The target was an antibiotic biosynthesis monooxygenase from Bacteroidota.

Target sequence: MMRKIKIAKTGLAFPILILTVQTLVSCTKPAVQMESHQKVRLAKLIIDSTQLETYQAMLKEEIEASMRLEPGVMTLYAVAEKDNPAHITILEIYASEDAYKIHLQTPHFIKYKTGTKDMVKSLELVETIPLIPDMKIK

Starting minibinder sequence: SLIEEFKKAILPSLEMMKNAAKEFIKNEDDLEFVMELIKDFAEMNLKDAYKEQGLKPTKKDKKELEEFLKEFYEEVHKELF

Modelled complex:
């Protein structure tokens, strides 16, 4: 389930939609293109505990593919609560809203979302503001 | 019109998402889930495309997108089932 829509610009892989639609509109709003910020959010999930191992394997595959194949994915850092491992939080950092939109179209993301749909009991997406702008994961 | 140009521009992305998902669509419930992902993606992009023009989508624009996505659903259903 997706949360809020934000302004997006074309990323490194030029999907035809983003380029064409943005060409139509970018002549009227050039200032928006100058202030591209990282998109940072938390995904908080509760997983069906009987499917947790399968879910974690699929999540691992998706994260590894994203980090390897998408320069616009800065991190997808997943943790489970130590005493309640079906409760998972993912810190998501994308280079821009455009990078996020590219991510949503990838085969590895779609495979993960479709393959895990019946394993996810709850999903909360929390939009965040980085307290230290442009902070990098070392 | 802006809505017609948007529909034309977004279609390649919808096809990419469908192609990525089609090996995982085993029944109509799976297709409905994939169409929810596609709908959310399309609605996010509609808002952004209009906002770059200083506009908001009208009720008519949203209904045209909804009808377009229904047509897309029907074509995908025909392809897969």

All structures and binding outcomes here are computed predictions, and none was checked by experiment.

Round 1 introduced E43N and N45Y into the binder, a pair expected to hurt. Position 43 made no lasting contact in either form. Asn45 had rested against the target's Lys101, whereas Tyr45 only grazed its Ile18 and Val21 in a shifted pose, and binder Phe41 lost target Leu104. The ring may have been too large for the asparagine's site. The starting design remained the running best.

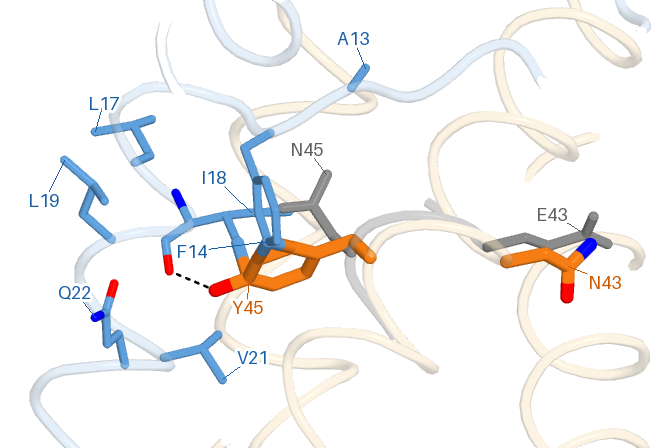
N45Y and E43N are shown with target residues including Ile18 and Val21, with old side chains gray, new ones orange and the target's residues blue. Here and below, any dashes link polar atoms that lie close in one sampled model; the text goes by what most predictions agree on, which may be fewer bonds.

In round 2, D30A and K47R were predicted to diminish binding sharply. Binder Asp30 had formed a salt bridge with target Lys117, while position 47 had no stable partner. The variant could not be placed reliably, plausibly because alanine cannot pair with the lysine's positive charge.

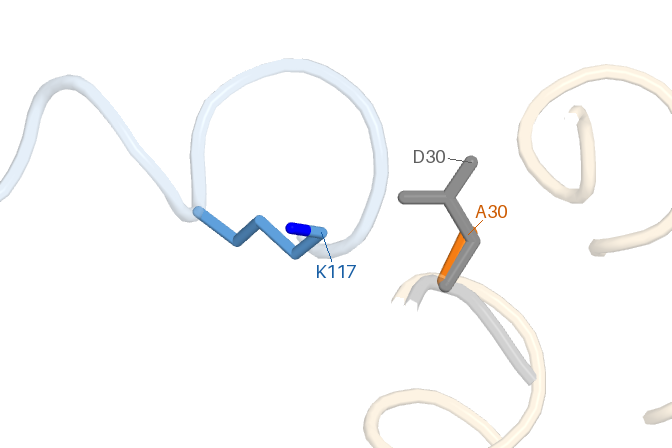
D30A is overlaid on the earlier pose beside target Lys117.

Round 3 combined A21E with L37I and was predicted to be highly damaging, leaving no dependable pose. Binder Ala21 had brushed the target's Ile110 and Thr114, and Leu37 had leaned on its Lys113. Either a larger, charged group in the alanine's place or isoleucine's branch near the backbone could have spoiled this fit.

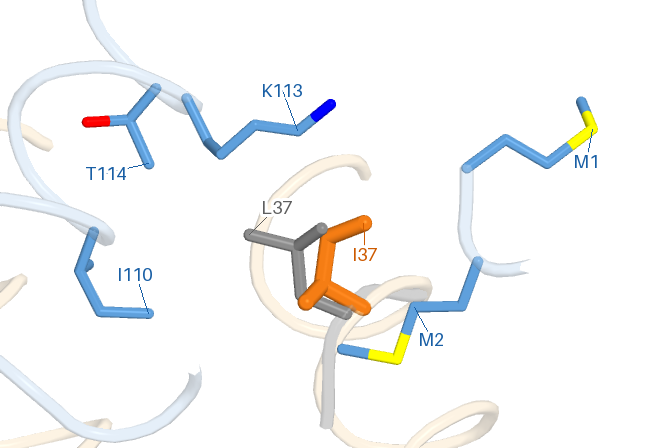
L37I is laid onto the earlier pose near target Ile110, Lys113 and Thr114.

With P12I and F33Q, the round 4 design was far less likely to bind, by the model. Binder Pro12 had lacked a steady contact, but Phe33 had lain across the target's Lys113, Thr114 and Lys117. Lysine's hydrocarbon stem offers a ring a nonpolar surface, and losing that match may explain why no convincing complex emerged.

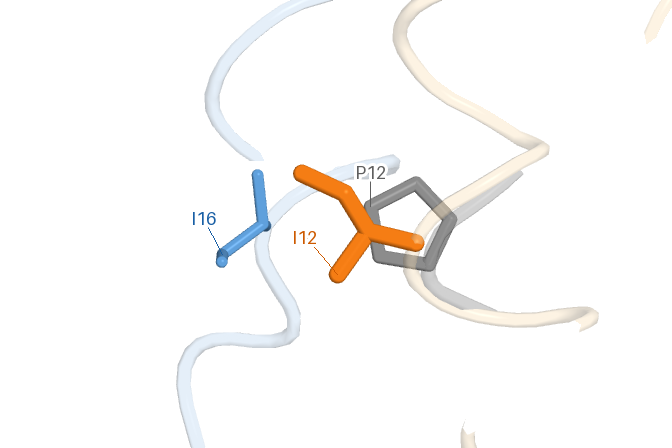
P12I is superimposed on the earlier pose with target Ile16.

Round 5 brought F24Q and Q53Y, which were predicted to boost binding. Binder Gln24 lay against the target's Lys111 and Thr114, as phenylalanine had, and position 53 had no regular partner before or after. A polar amide may suit those polar neighbours, but the pose also changed, and the contacts did not clearly explain the gain. This design became the running best.

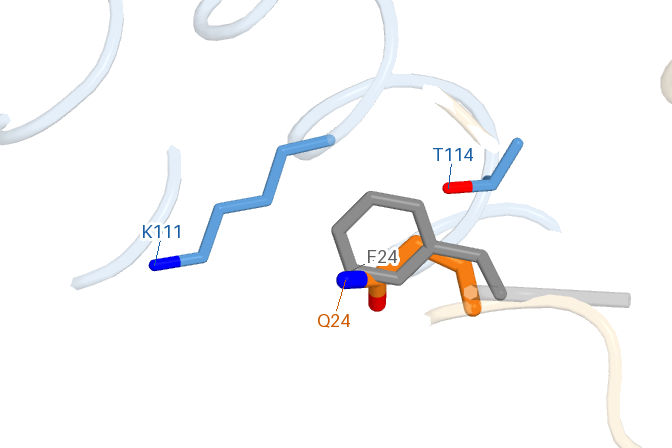
F24Q is shown with target Lys111 and Thr114.

S13M and F33Y, in round 6, were expected to hurt badly, and the binder's placement became uncertain. Methionine removed the hydroxyl of Ser13, a residue that had hydrogen-bonded to target Gln105. Tyrosine added one to the ring lying on target Lys113, Thr114 and Lys117. Either change in polarity could have been responsible.

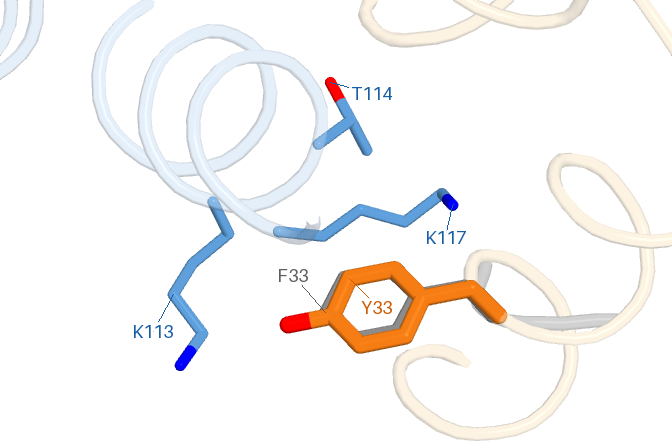
F33Y appears with target Lys113, Thr114 and Lys117.

Round 7 tried M16L, A20N and the reversion Y53Q, together predicted to be very damaging. Binder Met16 had only skimmed target Gln105, Ala20 had sat against target Pro107 and Ile110, and Tyr53 had held no steady contact. Without a trustworthy pose, the loss could not be traced to any one mutation.

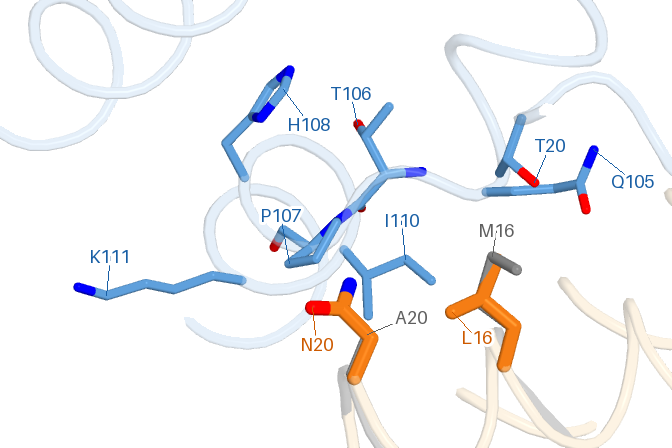
A20N and M16L are overlaid on the earlier pose near target Gln105, Pro107 and Ile110.

In round 8, E5L and A21T were predicted to diminish binding greatly, and no reliable arrangement was found. Binder Glu5 had no consistent partner, while Ala21 lightly touched target Ile110 and Thr114. Both larger replacements for Ala21 had now fared poorly, suggesting limited room there, although neither was tested alone.

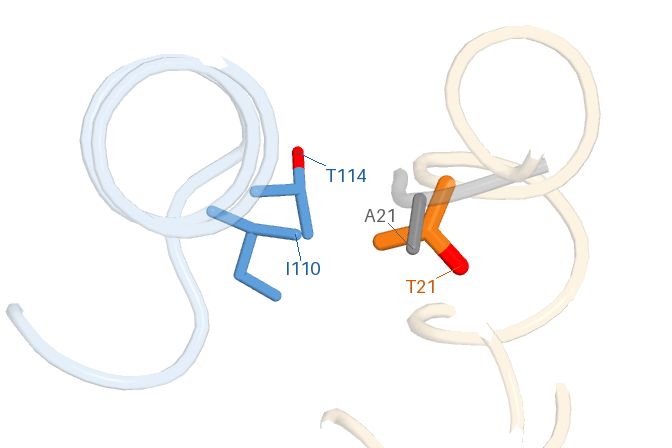
A21T is placed on the earlier pose beside target Ile110 and Thr114.

D30E and D48Y made the round 9 design much less likely to bind, by the model. The binder's Asp30 and Asp48 had formed salt bridges with target Lys117 and Lys101, respectively. Glutamate kept the first charge but extended its reach, and tyrosine removed the second. Disturbing these pairs may be why the variant had no settled pose.

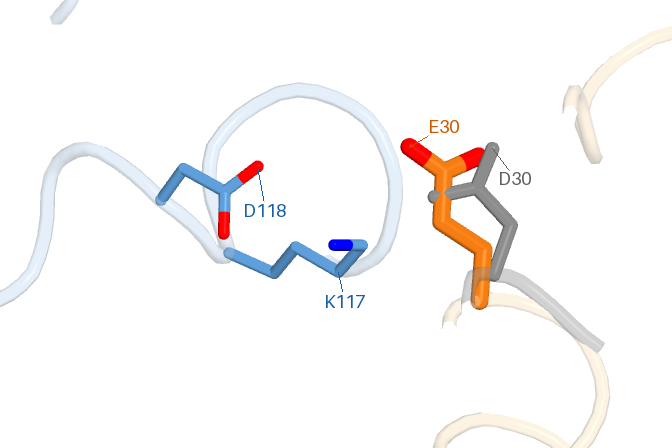
D30E is laid onto the earlier pose with target Lys117 and Asp118.

Round 10 paired Q24L with D48N and was expected to hurt severely, yielding no credible complex. Leucine replaced the binder's amide beside target Lys111 and Thr114, while asparagine kept the shape of Asp48 without the charge that paired with target Lys101. Since nonpolar Phe24 had earlier allowed a defined pose, the lost charge seemed the likelier cause.

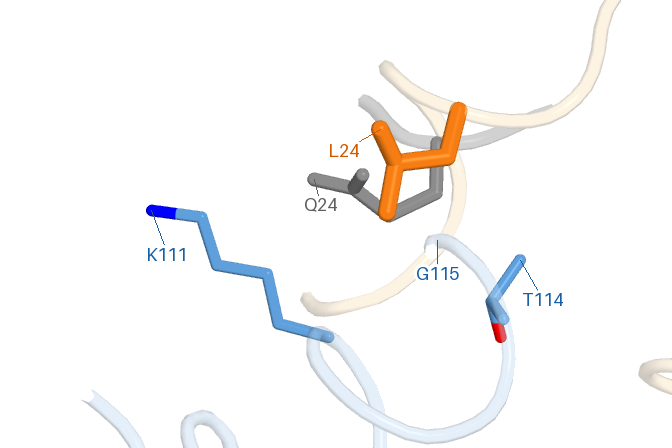
Q24L is shown with target Lys111, Thr114 and Gly115.

Round 11 combined S13E, A20N and Y53Q, a set predicted to be advantageous. Binder Glu13 kept serine's hydrogen bond to the target's Gln105 and also reached its Arg3, forming a salt bridge, and its Ile5. Binder Asn20 retained alanine's contact with target Pro107, gave up Ile110 and hydrogen-bonded to the backbone of Gln105. Binder Gln53, unlike the tyrosine, bonded to the backbone of target Ile7, and in the shifted pose the binder's Leu2, Glu5 and Phe6 gathered on that isoleucine.

All three mutations entered the running best. A20N and Y53Q had also appeared in round 7, with M16L in place of S13E, so their value seemed to depend on their neighbours, perhaps on Glu13 engaging the target's N-terminal loop.

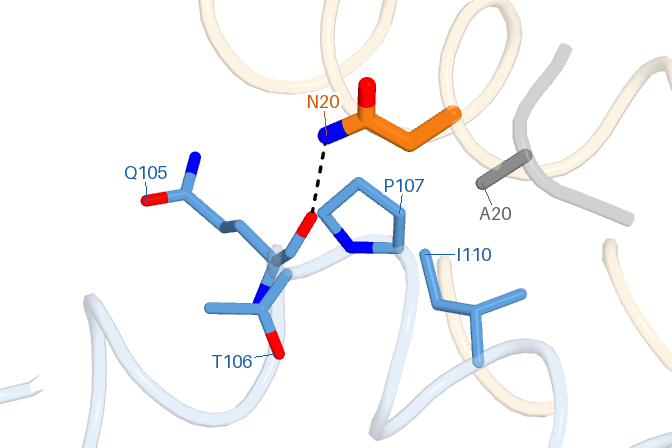
A20N is shown with target Gln105, Thr106, Pro107 and Ile110.

For S1Y and L37F in round 12, the prediction was greatly diminished binding, with no clear placement. Binder Ser1 had made no lasting contact, whereas Leu37 had rested on target Lys113. Together with the isoleucine result, this suggested that leucine's shape mattered beyond its hydrophobicity, though both variants carried a second mutation.

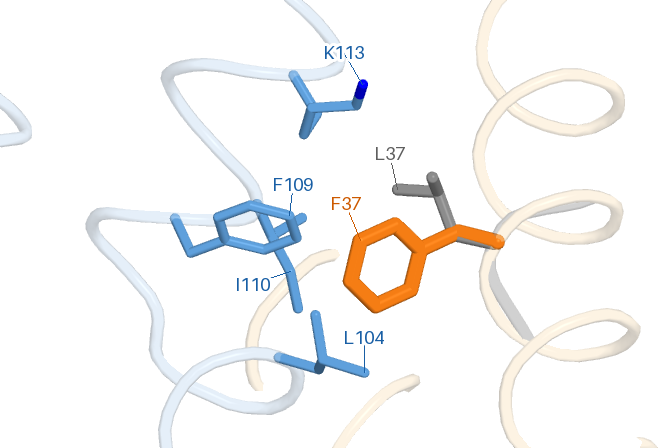
L37F is overlaid on the earlier pose among target Leu104, Phe109, Ile110 and Lys113.

Round 13 introduced E5Q and M16L, which were expected to help. Binder Gln5 stayed on target Ile7 and added a hydrogen bond to the backbone of Ala8, plausibly because an amide can donate a hydrogen where a carboxylate cannot. Binder Leu16 lay on target Gln105, whereas methionine had lain on Arg3. Backbone hydrogen bonds also appeared between binder Glu13 and target Gln105 and between binder Gln53 and target Lys9, although the binder's Phe6 left target Ile7 and its Glu13 left target Ile5. Both mutations were carried into the running best.

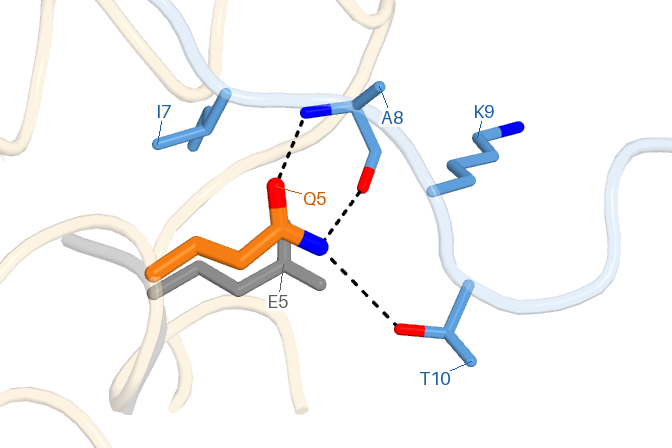
E5Q appears with target Ile7, Ala8, Lys9 and Thr10.

M17H and E52T, in round 14, were predicted to be strongly damaging. Binder Met17 had pressed against target Gln105, and binder Glu52 had formed a salt bridge with target Lys4. Exchanging a flexible chain for a polar ring, or losing the charge, could account for the unresolved pose.

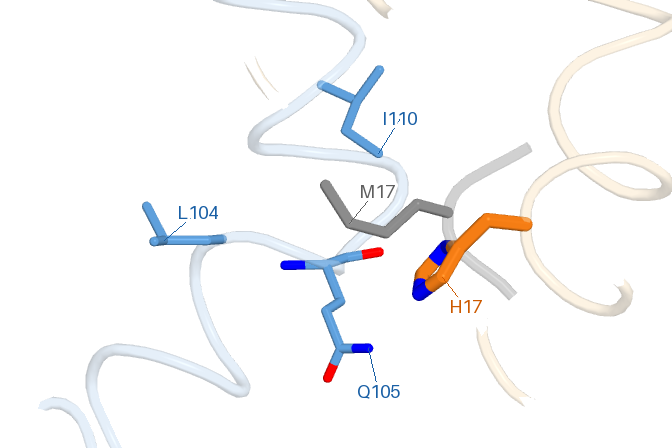
M17H is laid onto the earlier pose near target Leu104, Gln105 and Ile110.

After P12R and A49F in round 15, the design was far less likely to bind, by the model, and could not be positioned with confidence. Binder Pro12 had just reached target Arg3, and binder Ala49 had nestled against target Ile7. Arginine may have brought like charges together, while phenylalanine may have crowded the isoleucine.

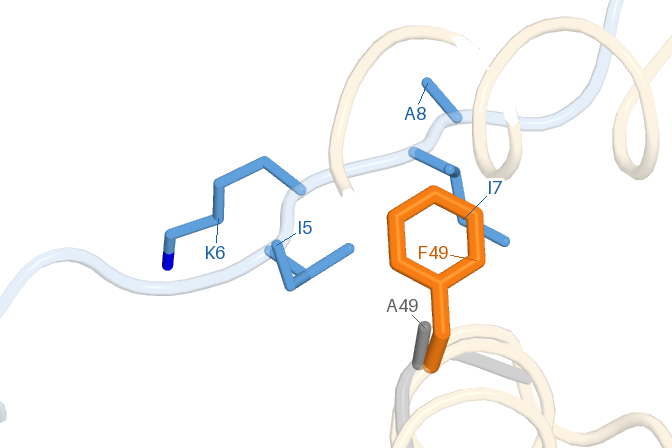
A49F is superimposed on the earlier pose with target Ile5, Lys6, Ile7 and Ala8.

Round 16 tested F33P and L55W, which were expected to hurt considerably. Binder Trp55 touched target Lys9 as leucine had, and Pro33 kept the target's Thr114 and Lys117 but lost its Lys113. Binder Leu37 gained target Phe109 and Ile110, yet the binder's Leu16, Phe41 and Gln53 lost their respective contacts with target Gln105, Leu104 and the Lys9 backbone. Proline lacks the backbone hydrogen that a helix relies on, so distortion of the second helix may have caused these scattered changes.

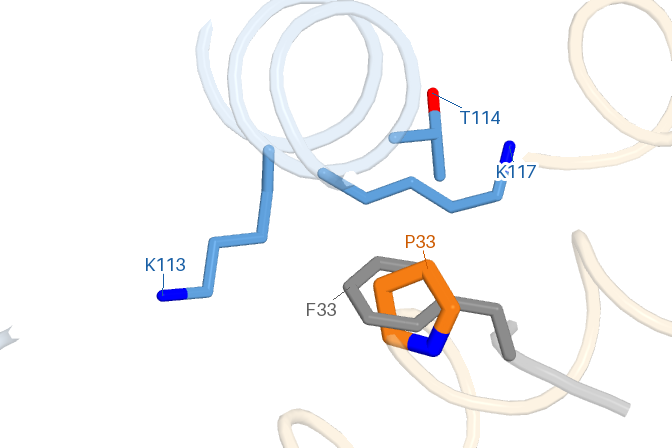
F33P is shown with target Lys113, Thr114 and Lys117.

In round 17, S1Q, F33W and Q53Y were predicted to diminish binding substantially. Binder position 1 remained unengaged, while Trp33 stayed on target Thr114 and Lys117 and hydrogen-bonded to the backbone of Lys113. Binder Tyr53 met target Phe14, giving up glutamine's bonds to the Ile7 and Lys9 backbone. The binder's Leu55 and Gln24 also lost target Lys9 and Thr114, respectively. The loosened hold on the loop probably outweighed the new bond.

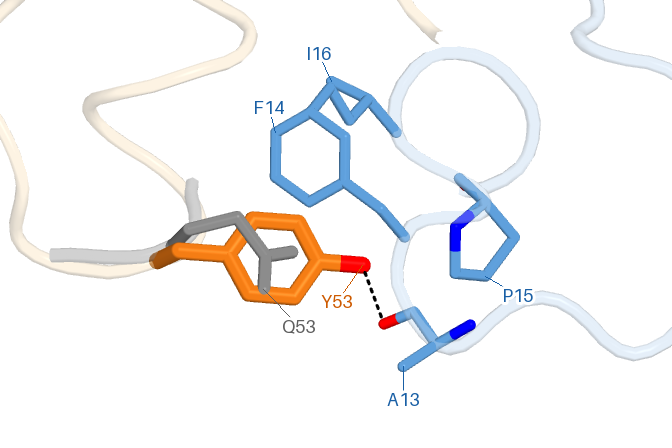
Q53Y is shown near target Ala13, Phe14, Pro15 and Ile16, with the old binder laid onto the new pose.

Round 18 made the mutations E13F and L55I, predicted to be severely damaging. Binder Glu13 had hydrogen-bonded to target Gln105, and binder Leu55 had rested on target Lys9. No dependable pose remained, possibly because a phenyl ring cannot replace glutamate's polar bonding, though isoleucine may have contributed.

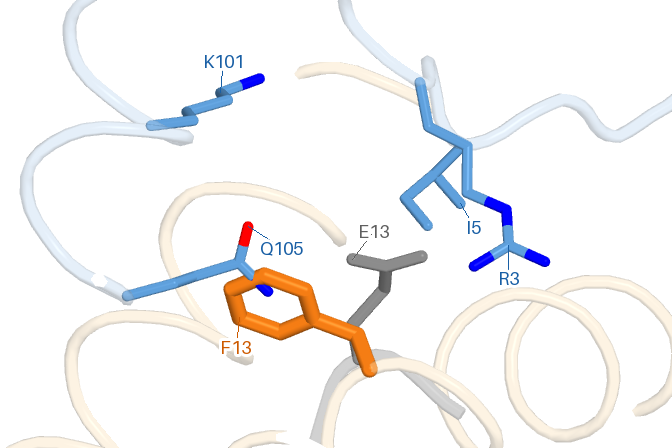
E13F is overlaid on the earlier pose with target Arg3, Ile5, Lys101 and Gln105.

The best design overall came from round 13. It carried E5Q, S13E, M16L, A20N and F24Q and was, by the model, far more likely to bind than the start.

Final sequence: SLIEQFKKAILPELELMKNNAKEQIKNEDDLEFVMELIKDFAEMNLKDAYKEQGLKPTKKDKKELEEFLKEFYEEVHKELF

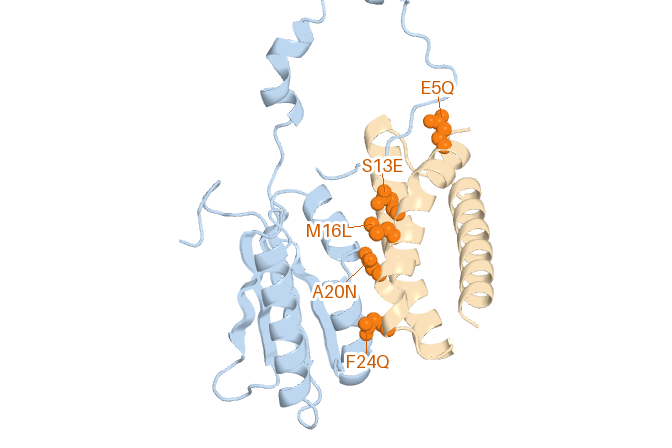
The whole final complex is shown with the target pale blue, the binder pale orange and side chains that differ from the start as orange spheres.

The predictions favored a binder that held both the target's N-terminal loop and its largely helical surface from Tyr100 to Lys117. At the loop, they favored glutamines at binder positions 5 and 53 for hydrogen bonds to the backbone. Around these, the binder's Leu2, Ala49 and Tyr50 enclosed target Ile7, its Phe6 and Ile10 covered target Ile5, and its Leu55 met target Lys9. Target Gln105 was best served by a mixture, with hydrogen bonds from binder Glu13 and Asn20 and nonpolar contact from Leu16, Met17 and Phe41.

The target's lysines took two kinds of partner. Acidic binder residues paired with their charges, Asp48 with Lys101 and Glu52 with Lys4, as Asp30 had with Lys117 in earlier designs. Other binder side chains lay alongside them, with polar Gln24 at Lys111, Met44 and Asn45 at Lys101, and Phe33 and Leu37 at Lys113.

The predictions disfavored designs that removed those acids, enlarged binder Ala21, Asn45 or Ala49, put a nonpolar residue at position 13, or replaced Phe33 or Leu37, even with close relatives. Because every round changed several residues, these preferences remain inferences from combinations, and a mutation rejected in one setting could belong to a better predicted design in another.